User: Which two chains are we working with?

Expert: The target is an Apea-like HEPN domain-containing protein from Gammaproteobacteria, and the binder is a 67-residue minibinder.
Target sequence: MKKQHKMNEIPDDPFLMPPPYWRGSSAIWHINEGLSELAEKLEALESAYEVQEEQLELFYAKNPSFVEDEGSLVQSNEFWDIVSKSLKLSDQIKLRIERTIVMAAIDVEENINMVCVYNLRREMTEIIEKLSPIEKFVILGSVLTNSNVKGTSEYGELQKLMKYRNTFAHGHNTDRPVKSLQHNHFIHPEQYSSLPEELEKLKEYMRGYFRINQFVRSMSKNDYASGDSGDEDDLKPILEKISLYTFVSEE
Starting binder sequence: MIEELKEAVKKAVYAQDTEGMIELKKELKEAAETADPEDAKEIQKLIEELESVLLKKYDNQMKWRRK

Computed backbone of the complex, before any changes:
Amino acid sequence: MKKQHKMNEIPDDPFLMPPPYWRGSSAIWHINEGLSELAEKLEALESAYEVQEEQLELFYAKNPSFVEDEGSLVQSNEFWDIVSKSLKLSDQIKLRIERTIVMAAIDVEENINMVCVYNLRREMTEIIEKLSPIEKFVILGSVLTNSNVKGTSEYGELQKLMKYRNTFAHGHNTDRPVKSLQHNHFIHPEQYSSLPEELEKLKEYMRGYFRINQFVRSMSKNDYASGDSGDEDDLKPILEKISLYTFVSEE
Amino acid sequence: MIEELKEAVKKAVYAQDTEGMIELKKELKEAAETADPEDAKEIQKLIEELESVLLKKYDNQMKWRRK
Repeated sequence: MKKQHKMNEIPDDPFLMPPPYWRGSSAIWHINEGLSELAEKLEALESAYEVQEEQLELFYAKNPSFVEDEGSLVQSNEFWDIVSKSLKLSDQIKLRIERTIVMAAIDVEENINMVCVYNLRREMTEIIEKLSPIEKFVILGSVLTNSNVKGTSEYGELQKLMKYRNTFAHGHNTDRPVKSLQHNHFIHPEQYSSLPEELEKLKEYMRGYFRINQFVRSMSKNDYASGDSGDEDDLKPILEKISLYTFVSEE
Repeated sequence: MIEELKEAVKKAVYAQDTEGMIELKKELKEAAETADPEDAKEIQKLIEELESVLLKKYDNQMKWRRK
């Protein structure tokens, strides 16, 4: 028996437009670009550490007392010039991780909206349009699978991902003061996070991203909204490259 | 003059501009050499703030390895 979920059944309702005609952001392309650039910067960081190690070896040979005198080391302009490139790359990697996770949140929201458009009646889609992605996810579960999805791990992953995005809308700009003995400035908490912590955060959020999208597609009764996972599959080799970098604890 | 330097430090730290912080530290050292004692003392506090941030960033990055 043939179902009417094929490409030749094009909805009249503008809220039920087929996926090939969907006009949304190119969030998944930004995820790909972000992960690709991240992999390149990690390679560059590895090379910068090798150069830095050689230069530090020469620096300590010229300044043997600095091995035991952190105060003089920290004051040395030459020391900071030697380590400047690796510090800059670390900054850029952290910012890229942040942007990539935000783009993952945006792409998930777009996928949820697409499933709404192609699986719910127009009237329902119009009523829920203003709701959060989390609320839409719950409605889709109830309507399409007759189940309460709030108990699923995918619901938890969605909550976490949307909270991360919302931090940029609200919490990122409401930084609480970090205690500092020397000034009244505010330091954003992520400014002190280690690069290993940020890379683990990226891995965790991207795992959730794939799981949420797979779950959302599985709820769809319409092939148009099932989407093509090919663009998501293209991300996985890049994430594998990034995962080759393991940070170890300081001696 | 001091207030302008304080704002420059605040902006560099907030932006996490490592190159900017390293260059600003050099400028602060030069300014401290020619400043009166009270201004030099305030400039030294700003230098120490930059050094603290830079050291934390350095400590965090020295913990990586490719498998």
The binding effects discussed here are plausible, but they are only predictions, and the structures are computed too.

User: Where does the binder sit?

Expert: Mostly its second and third helices touch the target. Binder Leu54 and Tyr58 lie on a greasy patch of target Phe79, Trp80 and Val83. Binder Trp64 reaches target Leu45, Tyr49 and Phe247. Around this core are charged and polar spots, such as target Asp91 and Lys88, and a loop containing target Pro189 and Tyr192. The starting binder is the first baseline.

User: Take a design with p.Lys26Ile in helix 2 and p.Glu49Arg and p.Arg66Gln in helix 3. What happens?

Expert: The combination is predicted to be neutral, so the baseline stays. Lys26 packs on target Asn77 and pairs with target Asp81, while Arg66 packs on target Leu244 and Tyr245. Their replacements hold no steady contact, and neither does Arg49, where Glu49 only grazes target His185. The pose also shifts, so the contacts don't show how these losses are offset.

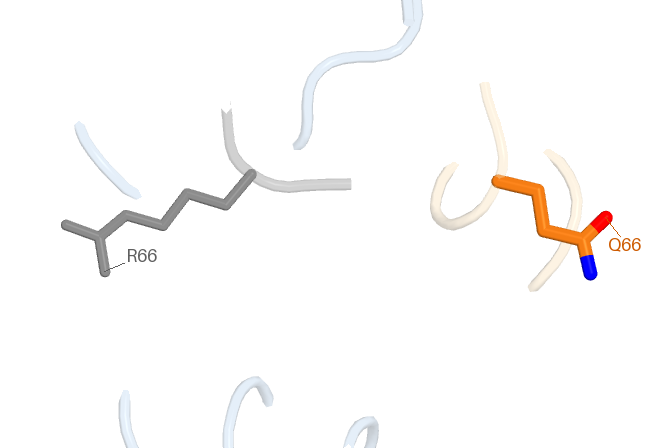
p.Arg66Gln, with the old side chain in gray and the new one in orange; no target residue, which would be blue, is close enough to be drawn. Throughout, dashed lines are the polar contacts of just the one model drawn; some don't hold up in repeat predictions, and the text doesn't count them.

User: What about p.Arg65Pro alone, near the end of helix 3?

Expert: This change is predicted to be neutral, and the baseline is kept. Arg65 shares a backbone-to-backbone hydrogen bond with target Thr246. Pro65 loses it, and neighboring contacts from binder Arg66 and Lys67 go too. Presumably this end of the helix adds little to the predicted affinity here.

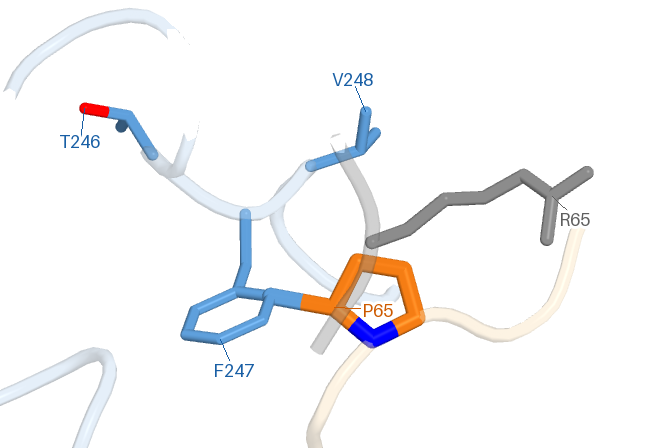
p.Arg65Pro beside target Thr246, Phe247 and Val248.

User: And p.Glu19Asn in helix 2 with p.Glu48Arg and p.Arg66Ile in helix 3?

Expert: Binding is predicted to stay about the same, so nothing is carried forward. Asn19 still packs on target Lys88 but gives up the salt bridge that Glu19 makes there. Residue 48 touches nothing steadily before or after. Ile66 gains a greasy setting of target Leu45, Tyr49, Tyr245 and Phe247, which may offset the lost charge pair.

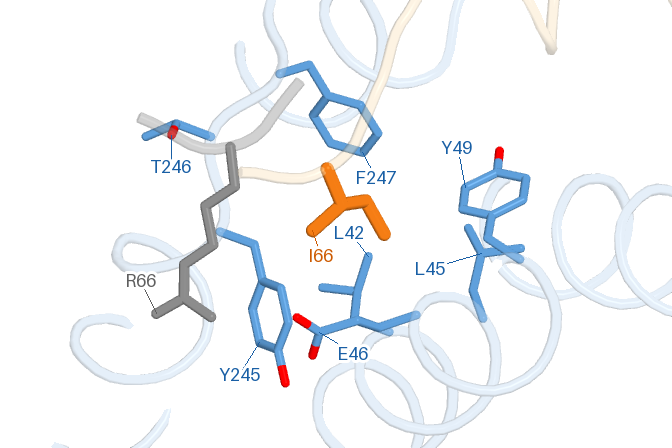
p.Arg66Ile near target Leu42, Leu45, Glu46, Tyr49, Tyr245, Thr246 and Phe247.

User: How does a design with p.Glu19Lys, p.Tyr58Asp and p.Arg65Lys do?

Expert: It is predicted to weaken binding greatly, and the baseline remains. The model doesn't settle on a trustworthy placement, so there are no new contacts to compare. In the baseline, Glu19 pairs with target Lys88, Tyr58 packs on target Phe79, Trp80 and Val83, and Arg65 bonds through its backbone to target Thr246. A charged Asp58 probably suits that greasy patch badly, though the three changes aren't separated.

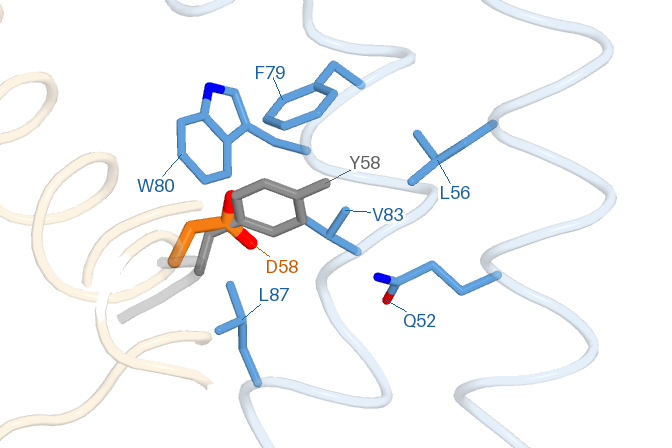
p.Tyr58Asp against target Gln52, Leu56, Phe79, Trp80, Val83 and Leu87.

User: Next, p.Thr18Leu in helix 2 with p.Gln61Met and p.Trp64Asn in helix 3?

Expert: This set is predicted to be strongly deleterious, so the baseline stands. Again the pose can't be trusted. What is at stake is clear from the baseline: Thr18 hydrogen-bonds to target Asp91, Gln61 bonds to target Ser86, and Trp64 covers target Leu45, Tyr49, Tyr245 and Phe247. Small, polar Asn64 likely can't replace that broad aromatic surface, but the share of each change is unknown.

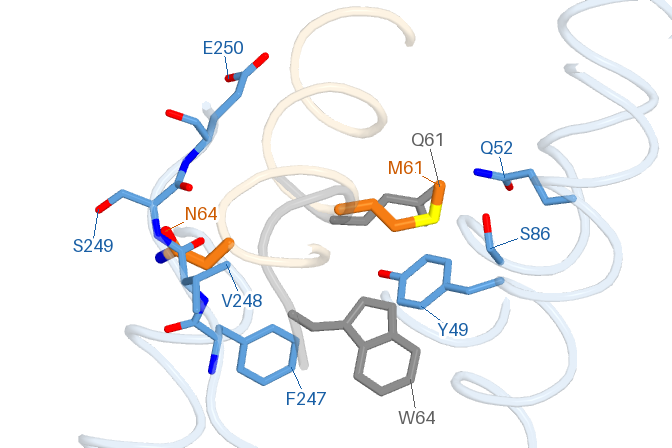
p.Trp64Asn and p.Gln61Met near target Tyr49, Gln52, Ser86, Phe247, Val248, Ser249 and Glu250.

User: Does p.Lys45Phe, p.Leu55Phe and p.Arg65Glu, all in helix 3, change the prediction?

Expert: Hardly: the design is predicted to be neutral, and the baseline is unchanged. Phe45 only brushes target His183, where Lys45 has no steady contact. Phe55 packs on target Glu70 and Val74 just as Leu55 does. Glu65 keeps the backbone bond to target Thr246, which fits a contact that doesn't depend on the side chain.

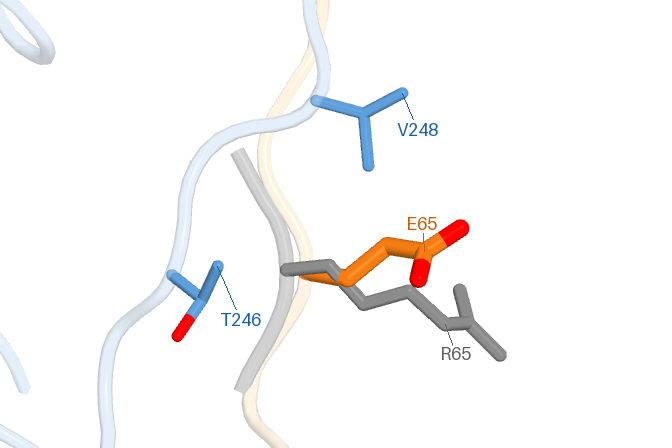
p.Arg65Glu beside target Thr246 and Val248.

User: What does p.Lys56Tyr do on its own in helix 3?

Expert: It is predicted to leave binding about where it was, so Lys56 stays in the baseline. Lys56 packs on target Tyr192; Tyr56 does too and adds target Pro189. Elsewhere, binder Asn60 loses its bond to the backbone of Tyr192, which may cancel the gain.

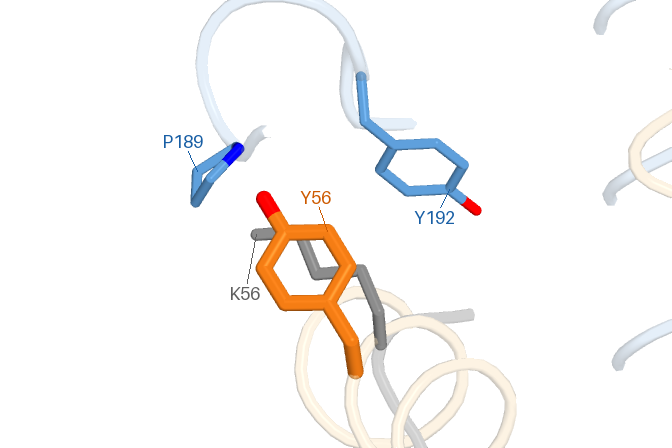
p.Lys56Tyr beside target Pro189 and Tyr192.

User: And p.Glu51Met and p.Leu54Tyr in helix 3, with p.Lys67Phe at the chain's end?

Expert: Together they are predicted to weaken binding, and the baseline holds. The new side chains do find partners: Met51 touches target Val74 and Trp80, Tyr54 touches target Trp80 and Leu87, and Phe67 keeps target Thr246 while losing the backbone bond to target Leu244. In helix 2, however, binder Lys25 loses its bond to the backbone of target Gln75, and Lys26 leaves target Asn77. The bulkier side chains may disturb that helix, but no single change can be blamed.

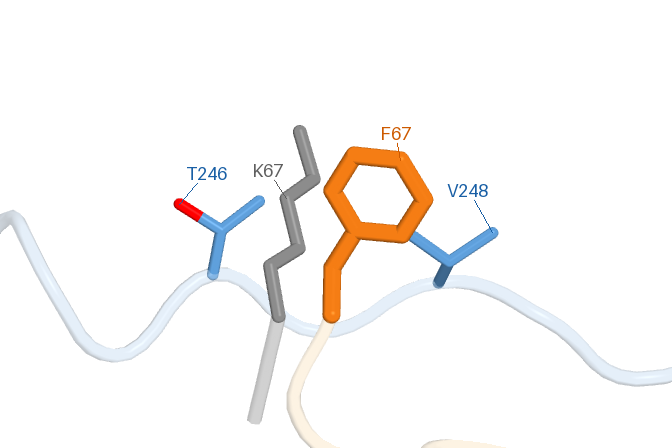
p.Lys67Phe near target Thr246 and Val248.

User: How about p.Lys29Thr in helix 2 with p.Glu51Asp and p.Lys57Arg in helix 3?

Expert: The trio is predicted to be deleterious, so it is dropped. Lys29 hydrogen-bonds to target Asn77 and to the backbone of target Gln75; Thr29 reaches neither. Asp51 keeps target Val74 and bonds to Gln75, and Arg57 keeps the salt bridge with target Asp91 while adding Tyr192. The shorter Thr29 is therefore the likeliest weak point, though it isn't tested alone.

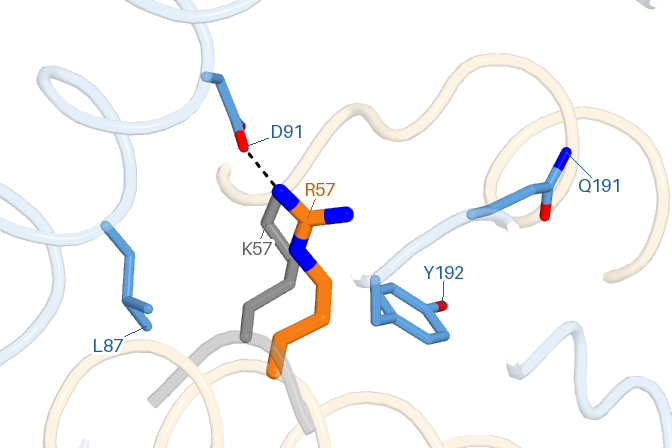
p.Lys57Arg near target Leu87, Asp91, Gln191 and Tyr192.

User: What if only p.Glu49Asp is made in helix 3?

Expert: That change is predicted to be neutral, and the baseline keeps Glu49. Glu49 barely reaches target His185, whereas Asp49 packs on target Leu181 and bonds to the backbone of His183. These extra contacts seem to be worth little, perhaps because they lie at the rim.

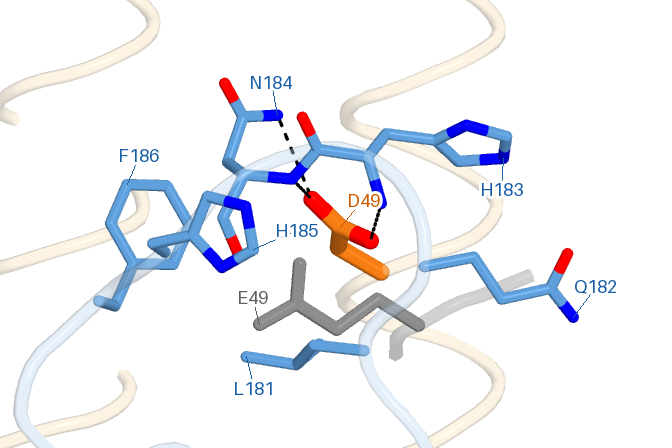
p.Glu49Asp beside target Leu181, Gln182, His183, Asn184, His185 and Phe186.

User: And p.Glu49Tyr with p.Lys63Tyr and p.Arg66Lys, also in helix 3?

Expert: Predicted binding is again essentially unchanged, so the baseline stays. Tyr49 packs on target Phe186 and Ile187. Tyr63 keeps the backbone bond to target Val248 but loses the salt bridge Lys63 makes with target Glu250, and Lys66 merely skims Glu46 and Tyr245. Aromatic contact gained at one edge may balance charge lost at another.

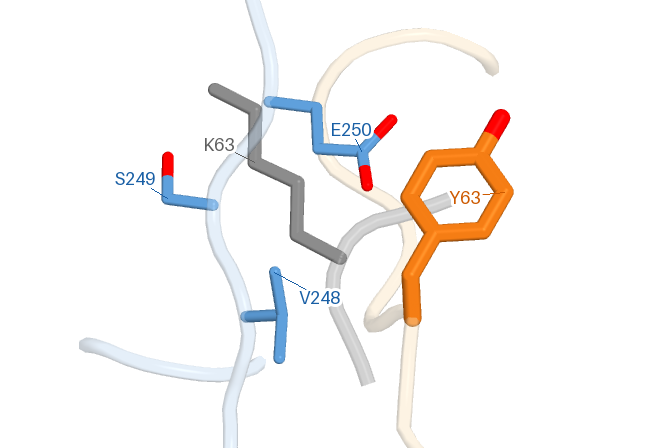
p.Lys63Tyr beside target Val248, Ser249 and Glu250.

User: Now p.Asn60Leu and p.Gln61Leu in helix 3, plus p.Lys67Gln at the end?

Expert: This design is predicted to strengthen binding, and all three changes enter the new baseline. Asn60 bonds to the backbone of target Tyr192; Leu60 instead packs on Tyr192, Ser193 and Ser194. Leu61 gives up Gln61's hydrogen bond to target Ser86 but still packs on Ser86 and Leu87. Gln67 has only faint contact with target Thr246 and Phe247. Greasy side chains at 60 and 61 probably suit these surfaces, although the trio is judged as one.

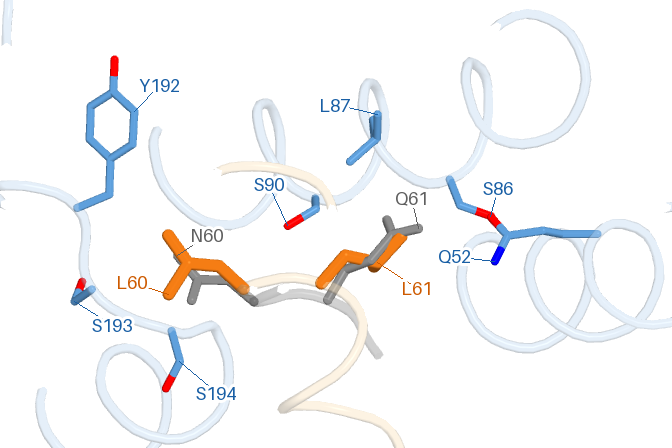
p.Gln61Leu and p.Asn60Leu near target Gln52, Ser86, Leu87, Ser90, Tyr192, Ser193 and Ser194.

User: On that baseline, what do p.Ala15Gly in helix 1, p.Ile22Leu in helix 2 and p.Leu55Tyr in helix 3 do?

Expert: They are predicted to be beneficial as a group, and all are carried forward. Ala15 has no steady contact, while Gly15 makes a backbone hydrogen bond to target His185. Nearby, binder Val13 and Tyr14 gain contacts with target Pro189, Tyr192 and Ile187. Leu22 stays on target Trp80, and Tyr55 stays on target Val74. The new helix 1 contacts may explain much of the gain, but the credit can't be divided.

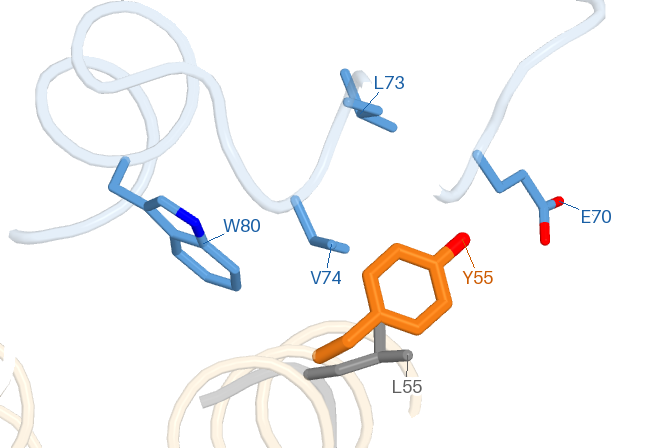
p.Leu55Tyr near target Glu70, Leu73, Val74 and Trp80.

User: Then p.Gln16Tyr in the loop, p.Thr18Leu in helix 2 and p.Lys56Leu in helix 3?

Expert: Here binding is predicted to weaken greatly, so the baseline is retained. Tyr16 still packs on target Ile187 and Tyr192 but loses Gln16's bond to the backbone of His185. Leu18 packs on target Ser84 and Leu87 but has no bond to Asp91, and Leu56 keeps Tyr192 without Pro189. Leucine can't hydrogen-bond through its side chain, a plausible cost beside charged Asp91, though the changes come together.

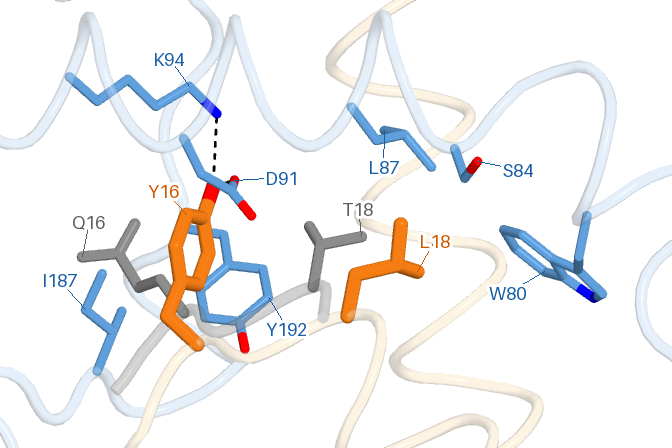
p.Gln16Tyr and p.Thr18Leu near target Trp80, Ser84, Leu87, Asp91, Lys94, Ile187 and Tyr192.

User: What follows from p.Lys11Arg in helix 1 with p.Lys56Glu and p.Leu60Asn in helix 3?

Expert: The outcome is predicted to be deleterious, and the baseline keeps its residues. Arg11 loses Lys11's faint touch on target Phe186. Glu56 and Asn60 only graze target Tyr192, where Lys56 also packs on Pro189 and Leu60 also packs on Ser193 and Ser194. The pose shifts and the helix 1 contacts of Val13 and Tyr14 fall away. Losing greasy Leu60 probably hurts, but it isn't isolated.

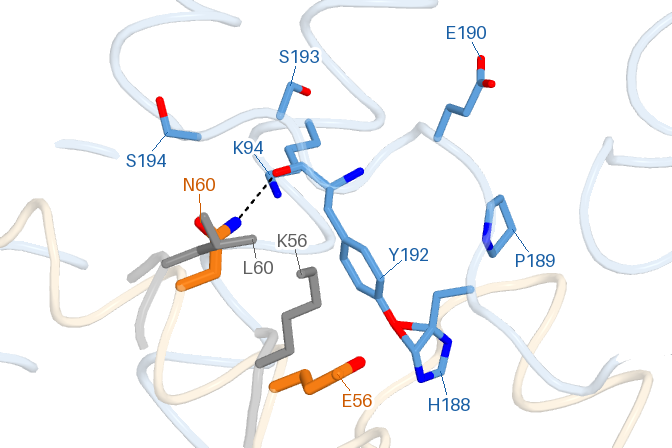
p.Lys56Glu and p.Leu60Asn near target Lys94, His188, Pro189, Glu190, Tyr192, Ser193 and Ser194.

User: And p.Arg65Met alone in helix 3?

Expert: This single change is predicted to strengthen binding, and it joins the baseline. In the current pose, Arg65 pairs with target Glu46 and packs on Tyr49. Met65 gives up the charge pair, packs on target Leu45 and Tyr49, and has a backbone hydrogen bond to Tyr49. Uncharged, greasy methionine likely suits Leu45 and Tyr49 better.

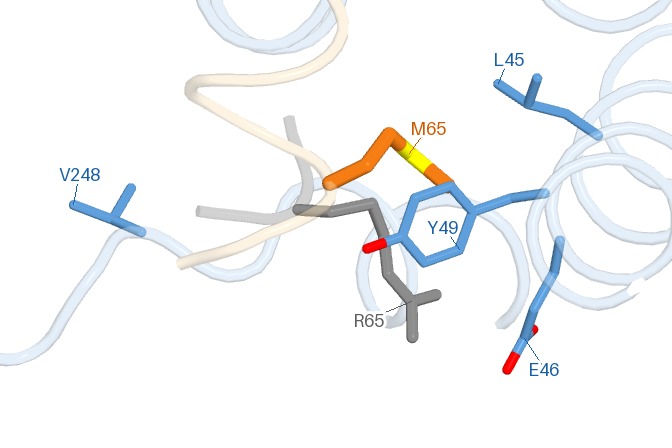
p.Arg65Met beside target Leu45, Glu46, Tyr49 and Val248.

User: Which design is the best overall?

Expert: The one just described, which carries p.Ala15Gly, p.Ile22Leu, p.Leu55Tyr, p.Asn60Leu, p.Gln61Leu, p.Arg65Met and p.Lys67Gln. It is predicted to bind far better than the starting binder.
Final binder sequence: MIEELKEAVKKAVYGQDTEGMLELKKELKEAAETADPEDAKEIQKLIEELESVLYKKYDLLMKWMRQ

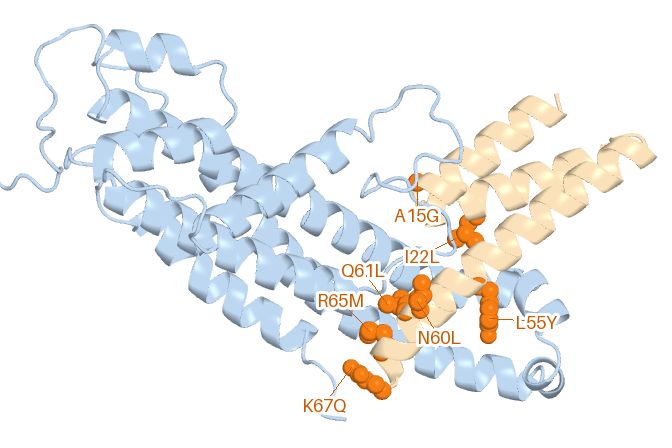
The whole final complex, with the target in pale blue, the binder in pale orange and the side chains that differ from the start as orange spheres.

User: So what does this target want from a binder?

Expert: The predictions favor a greasy and aromatic face on helix 3. Leu54, Tyr55 and Tyr58 cover target Val74, Phe79, Trp80 and Val83, Leu61 meets Leu87, and Met65 meets Leu45 and Tyr49. Leu22 adds to the cover on Trp80 from helix 2. Position 60 seems to want leucine against Tyr192: the set that adds it is predicted to help and the set that removes it to hurt, though neither tests it alone.

Around that face, matched polar groups look worth keeping: Thr18 and Lys57 at target Asp91, and Lys29 at Asn77. Both sets containing p.Thr18Leu are predicted to do much worse, but always with other changes. Helix 1 and the loop after it should stay close to target His185, Ile187 and Pro189.

Positions 49 and 66 tolerate varied side chains in the predictions, so they offer little leverage. Position 65 depends on context: proline and, within a set, glutamate are neutral in the early pose, while methionine helps in the later one. The main things to avoid are a charge facing Phe79 and Trp80, a small polar residue in place of Trp64, and greasy residues that displace the polar contacts at Asp91. The first two rest on combined changes, so they are cautions rather than proven rules.